User: Which surface of the target does this nanobody cover? The target is a DUF2630 domain-containing protein from Ancylobacter, possibly just one domain of it.

Target sequence: MPKDRTMTDNPNLTDLLSELEAALEDHSYALHTARRPSLTLEDRLAIVRASRETWQRLVVARRALDEAVGVVC

Starting nanobody: DVQLVESGGGLVQPGGSLRLSCAASGRASLLYAMGWFRQAPGKEREFVVAISRFGRTKDAVSLEGRFTISRDNAKNTVYLQINSLRPEDTAVYYCASQFVPRSGLPYSVESMDYWGQGTLVTVSS

Backbone model:
Amino acid sequence: MPKDRTMTDNPNLTDLLSELEAALEDHSYALHTARRPSLTLEDRLAIVRASRETWQRLVVARRALDEAVGVVC
Amino acid sequence: DVQLVESGGGLVQPGGSLRLSCAASGRASLLYAMGWFRQAPGKEREFVVAISRFGRTKDAVSLEGRFTISRDNAKNTVYLQINSLRPEDTAVYYCASQFVPRSGLPYSVESMDYWGQGTLVTVSS
Repeated sequence: MPKDRTMTDNPNLTDLLSELEAALEDHSYALHTARRPSLTLEDRLAIVRASRETWQRLVVARRALDEAVGVVC
Repeated sequence: DVQLVESGGGLVQPGGSLRLSCAASGRASLLYAMGWFRQAPGKEREFVVAISRFGRTKDAVSLEGRFTISRDNAKNTVYLQINSLRPEDTAVYYCASQFVPRSGLPYSVESMDYWGQGTLVTVSS
């Protein structure tokens, strides 16, 4: 049934998509920056640690979007 | 390795406008974000506005859009435009920057890696 998906009253879908895009940008920045050859070891470790947080933000953003559109596991 | 130098502070009348500048030097090309905090006498340092390398801005909700940030990437400089100045805007304004993005404490005092020395803004008749 193409209409079986629950339609939620969620006027912030644009905001959820924007948050997902922001999370993707920040995570990509962290990974790209971690590979720059000019970094000191200390700076490289800092950006690698930060990439864990950007990854978690991405996971949360993906889940929030899935829940808003009725995609659940 | 990164130096932040603020300028543009001074005495202004209520209702006036002021533009602050923060020039970054040293390894400034590695900065993810730059922004502004302020500290009024007897108060804690508080977030005002920031801009990321991707141009995404965030401002403190209580400031009612009177504070606008812009960035000149060629000069590694950010600007703070303050409009409709009020006496409660009197504070030392600090430029601050992040080397890496932070999701747990975005744009808080704890999440900033570099700080300028501050520039005083006094709003008084």

Expert: The modelled site spans two helical stretches and the loop between them, mixing charged and nonpolar side chains. All structures and binding effects here are computed, and none is measured. Numbering runs sequentially along each chain, with no antibody scheme.

User: Mutations are all in the nanobody, so take the residues they touch as the target's. What does L31V do in CDR1?

Expert: L31 has no contacts to describe, since the starting design lacks a reliable pose. The mutant is a better predicted binder and becomes the parent sequence, the best design so far. V31 only grazes Y29, so any benefit may come through the loop's shape.

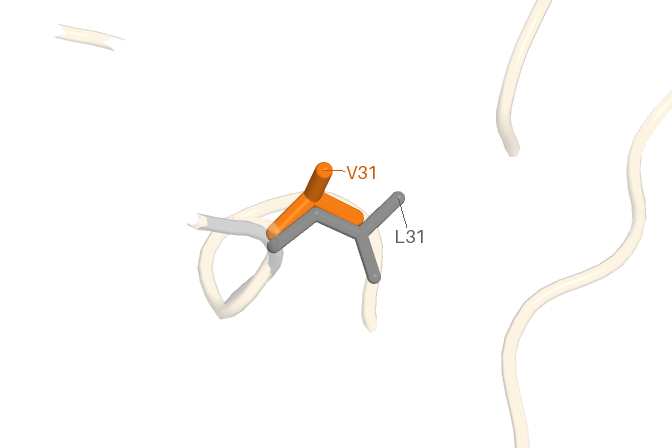
L31V, with no target residue near enough to draw; close-ups show the old side chain in gray, the new in orange and target residues in blue. The close-ups each come from a single predicted structure, whose polar contacts are dashed; only those that persist from model to model count as bonds in the text.

User: In CDR3, V100 rests against I47 and A50. What about V100P?

Expert: It scores below the parent sequence and has no dependable pose. Proline restricts the backbone and may pull the loop off this nonpolar patch.

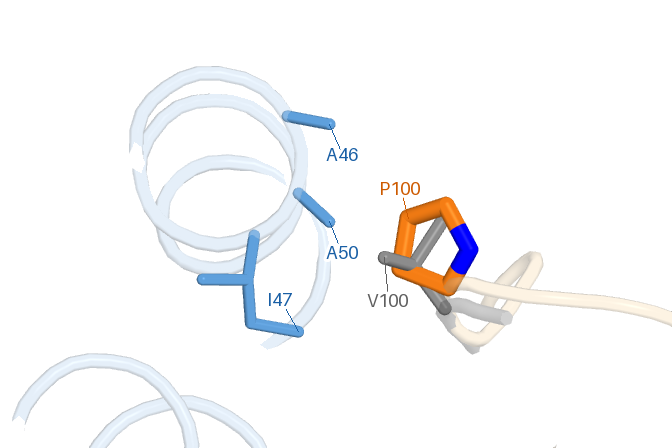
V100P with target A46, I47 and A50.

User: And Y32F with V100T? Y32 in CDR1 hydrogen-bonds to D26 and lies against D26 and Y29.

Expert: The pair is predicted to destabilize the complex severely, leaving the pose uncertain. Phenylalanine lacks the hydroxyl that probably bonds to D26, and threonine brings a polar group to I47 and A50. Either could be responsible.

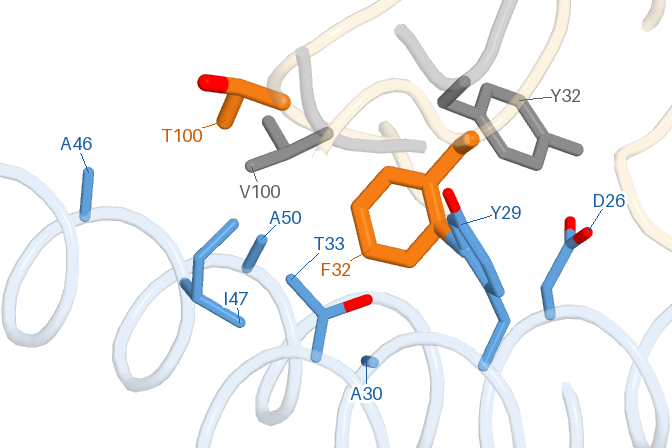
Y32F and V100T with target D26, Y29, I47, A50 and neighbors.

User: Next are L30M and, in CDR2, F54D. L30 touches L39 and makes a backbone hydrogen bond to Y29, while F54 covers E25 and Y29.

Expert: This is a far poorer predicted binder, with no settled placement. Aspartate would replace a broad ring with a negative charge beside E25, a plausible cause, though methionine's share is unknown.

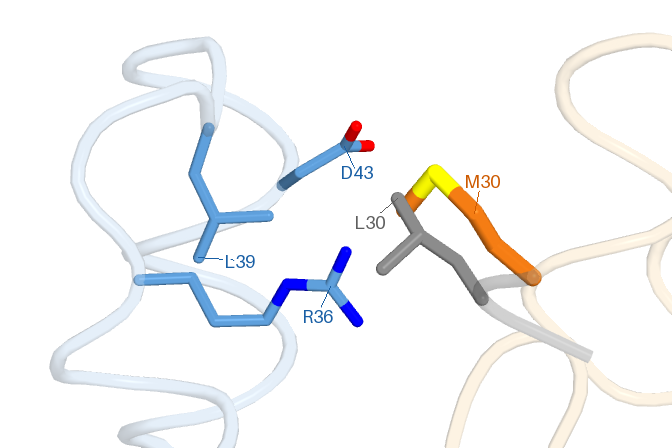
L30M, laid onto the earlier design's pose, with target R36, L39 and D43.

User: What of S52D with R53F in CDR2? S52 has no lasting contact, and R53 leans on Y29.

Expert: They are predicted to stabilize the complex, and both enter the parent sequence. D52 makes no regular contact either, F53 lies against Y29, and binder R56 gains a hydrogen bond to the backbone of A22. An aromatic partner may suit Y29, but the two mutations share the credit.

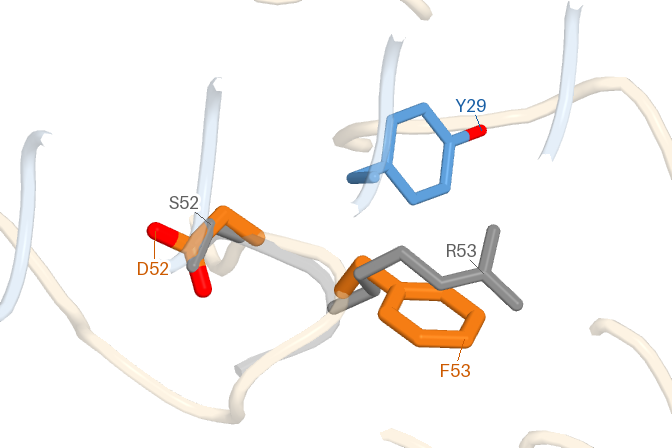
R53F and S52D with target Y29.

User: How does F54R with P101V fare? F54 meets E25 and Y29, and P101 in CDR3 fits against D26, Y29 and T54.

Expert: It scores far below the parent sequence. R54 forms a salt bridge with E25 but leaves Y29, and V101 retains only T54. Binder R56 also loses A22. The new charge pair apparently cannot make up for the lost packing.

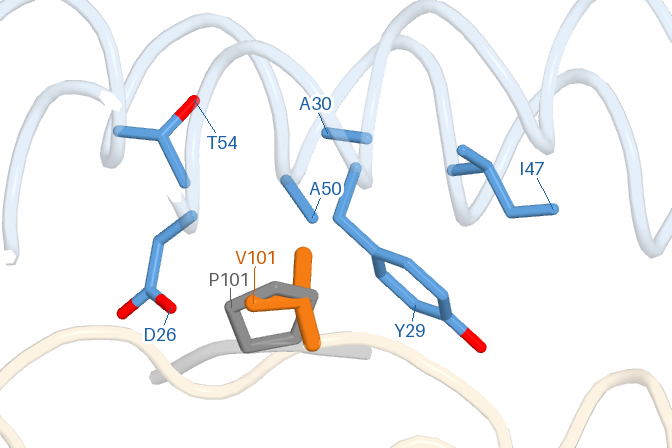
P101V with target D26, Y29, T54 and neighbors.

User: What happens when V100, against I47 and A50, takes the mutation V100N?

Expert: The mutant is a poorer predicted binder. N100 still reaches both residues, but their hydrocarbon side chains offer its amide no hydrogen bonds, which probably makes it costly to bury.

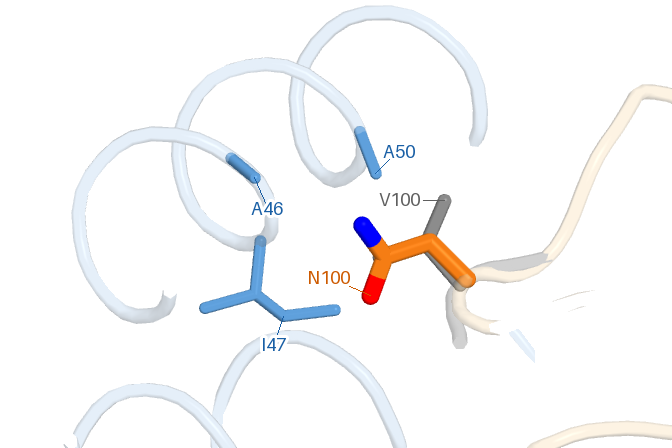
V100N with target A46, I47 and A50.

User: Consider V31A, F53R and R56K together. V31 grazes Y29 and F53 rests on it. R56 touches A22, bonds to its backbone and forms salt bridges with E25 and D26.

Expert: A large destabilization is predicted, and no trustworthy pose remains. Lysine keeps the charge but lacks arginine's broad hydrogen-bonding group, which may matter here. The other two mutations could also contribute.

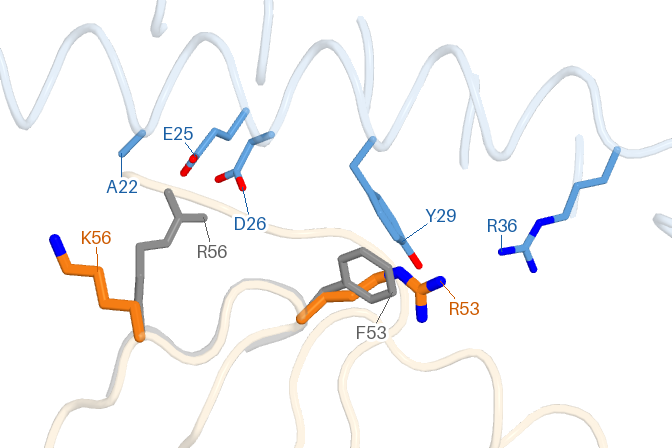
R56K and F53R, laid onto the earlier design's pose, with target A22, E25, D26, Y29 and R36.

User: And S29E with F53N? Binder S29 in CDR1 makes a backbone hydrogen bond to R36, and F53 sits on the target's Y29.

Expert: That combination scores below the parent sequence. E29 lies against R36 and hydrogen-bonds to S38, and binder R27 gains a bond to the S38 backbone. N53 hardly reaches Y29, however, so losing the ring may outweigh those additions.

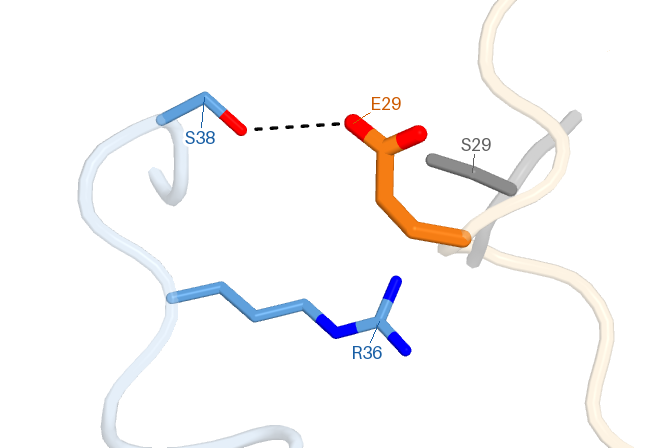
S29E with target R36 and S38.

User: What about R27K, V31I and F53Y? R27 in CDR1 forms a salt bridge with D43, V31 brushes Y29, and F53 lies on it.

Expert: Predicted binding is about unchanged, so the parent sequence stays. K27 gives up the bridge and just skims T40, while I31 and Y53 keep their predecessors' contacts. Binder R56 loses its bond to A22. The lost bonds seem dispensable, unless the mutations offset one another.

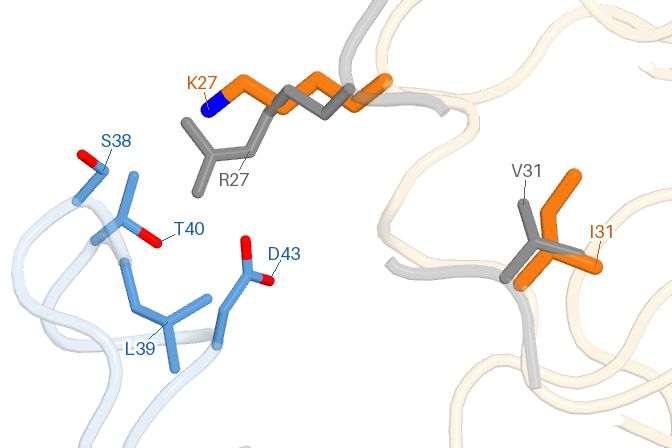
R27K and V31I with target S38, L39, T40 and D43.

User: Suppose R27F is paired with R102H. R27 has its bridge to D43, and R102 in CDR3 lightly touches E53.

Expert: The pair is predicted to destabilize the complex. F27 finds no steady partner, and H102 remains marginal at E53. Removing positive charge near these acidic residues may be the cost, though neither mutation is isolated.

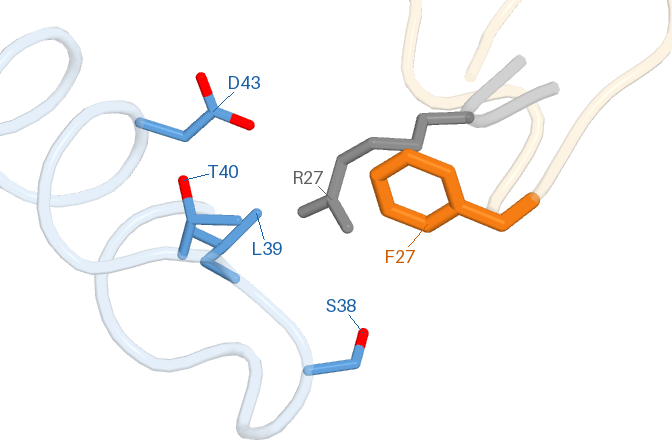
R27F with target S38, L39, T40 and D43.

User: What does Y32N do alone, given Y32's hydrogen bond to D26 and its packing with D26 and Y29?

Expert: It gives a much poorer predicted binder whose pose is unresolved. Asparagine can form hydrogen bonds, but it is probably too short to reach D26 and cover Y29 as tyrosine does.

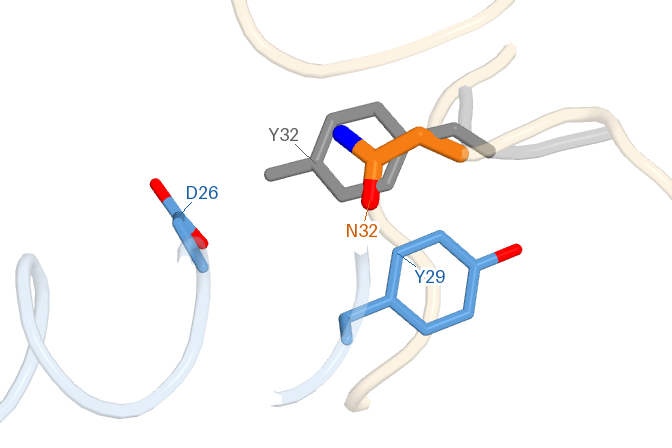
Y32N with target D26 and Y29.

User: In CDR3, F99 lies against D43, A46 and I47, and P101 against D26, Y29 and T54. How about F99H with P101I?

Expert: The mutant falls far below the parent sequence in score and cannot be placed reliably. Histidine is more polar than phenylalanine, and isoleucine lacks proline's backbone constraint, so both packing and loop shape may suffer.

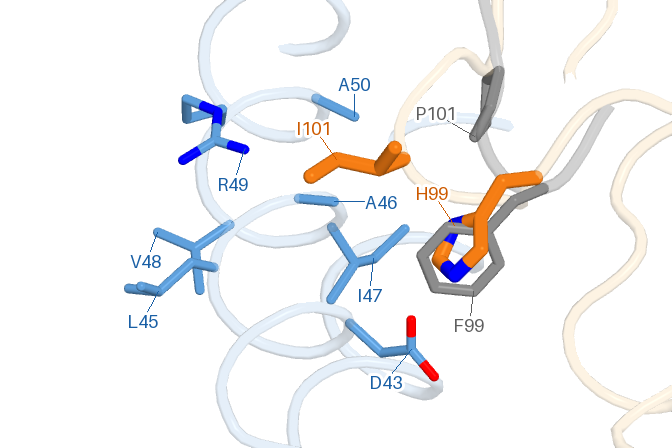
P101I and F99H, laid onto the earlier design's pose, with target D43, A46, I47, A50 and neighbors.

User: And Y32W with S103M? Y32 engages D26 and Y29, while S103 in CDR3 rests against R57.

Expert: These are predicted to destabilize the complex greatly, with no convincing pose. Tryptophan is bulkier and lacks the hydroxyl. Every mutant replacing Y32 scores poorly, suggesting a specific fit, although M103 may add to this loss.

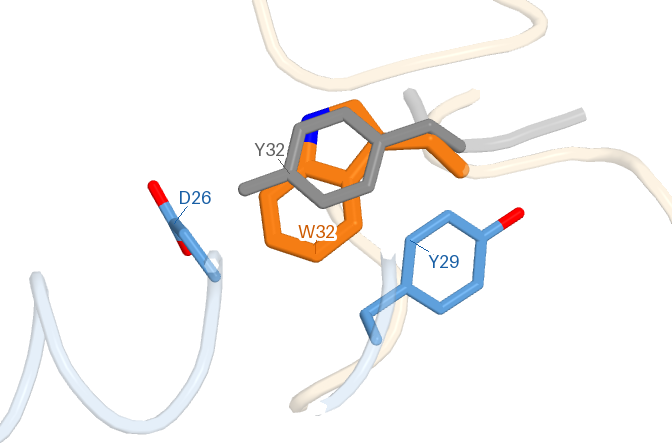
Y32W with target D26 and Y29.

User: What about S29E with Q98R? S29 has its backbone bond to R36, and Q98 in CDR3 has no persistent contact.

Expert: This mutant scores above the parent sequence and replaces it. E29 hydrogen-bonds to S38, while R98 makes no steady contact. Binder R102 gains a salt bridge with E53, though binder R56 comes near the like-charged R57. Credit cannot be divided, but the result points toward F53N as the earlier S29E mutant's liability.

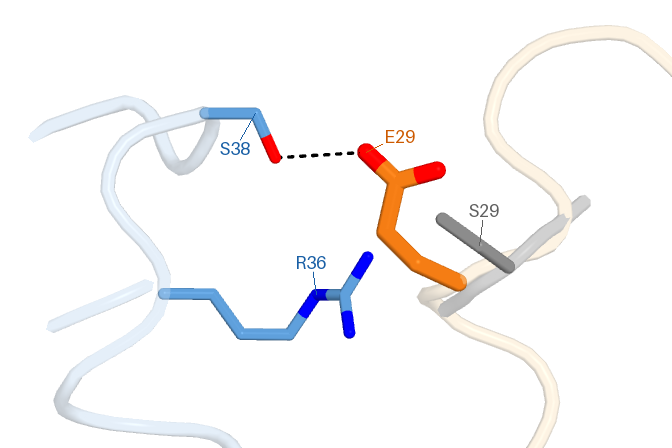
S29E with target R36 and S38.

User: How do R27K, L105G and S111E fare together? R27 bridges to D43, and neither L105 nor S111 in CDR3 has a stable contact.

Expert: They make a better predicted binder, and all are kept. K27 only skims T40, and G105 and E111 stay without regular partners. Binder F99 gains packing on T33, while R102 loses its bridge to E53. CDR3 may settle differently, but the contacts do not clearly explain the gain.

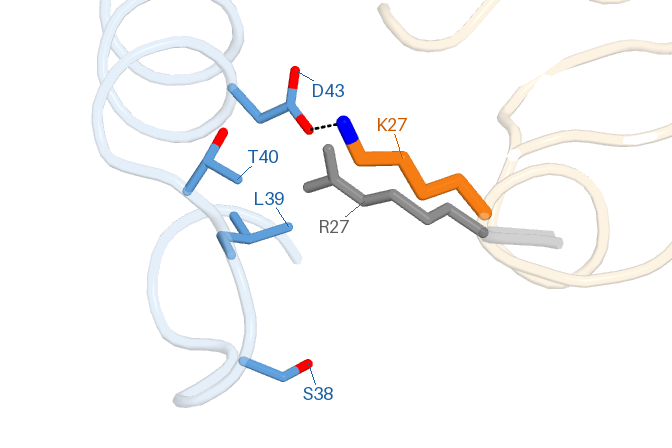
R27K with target S38, L39, T40 and D43.

User: Which design is best overall?

Expert: That last mutant, which carries R27K, S29E, L31V, S52D, R53F, Q98R, L105G and S111E. It scores far above the start, and its interface is predicted with confidence.

Final nanobody: DVQLVESGGGLVQPGGSLRLSCAASGKAELVYAMGWFRQAPGKEREFVVAIDFFGRTKDAVSLEGRFTISRDNAKNTVYLQINSLRPEDTAVYYCASRFVPRSGGPYSVEEMDYWGQGTLVTVSS

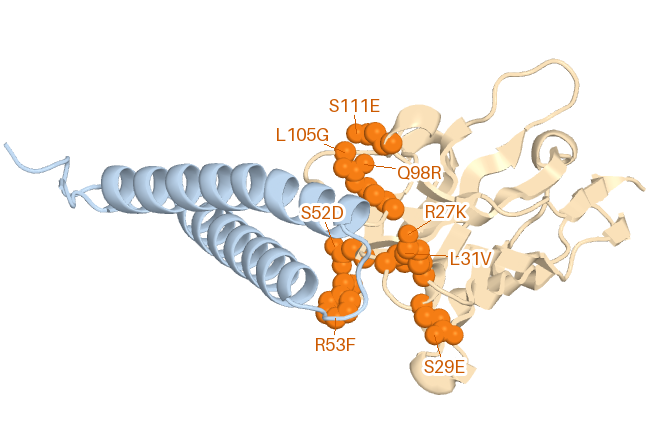
The final complex, with the target pale blue, the binder pale orange and side chains that differ from the start as orange spheres.

User: So what does this target want from a binder?

Expert: The predictions favor surrounding the target's Y29 with rings: binder Y32, F53, F54 and P101. Position 32 appears to need tyrosine, which also hydrogen-bonds to D26. At 53, phenylalanine is retained and tyrosine seems tolerated. Binder R56 supplies a long, positive side chain for the target's E25 and D26.

In CDR3, they favor nonpolar packing, with F99 against the target's T33, L39 and D43, and a compact V100 against A46, I47 and A50. At the edges, binder L30 touches the target's R36 and makes a backbone bond to it, and the small S103 meets R57. The salt bridges from binder positions 27 and 102 appear optional.

The clearest things to avoid are asparagine at 32 and proline or asparagine at 100. Combined mutations also argue, less directly, against other aromatics at 32, charged residues at 54, and replacing F99 or P101.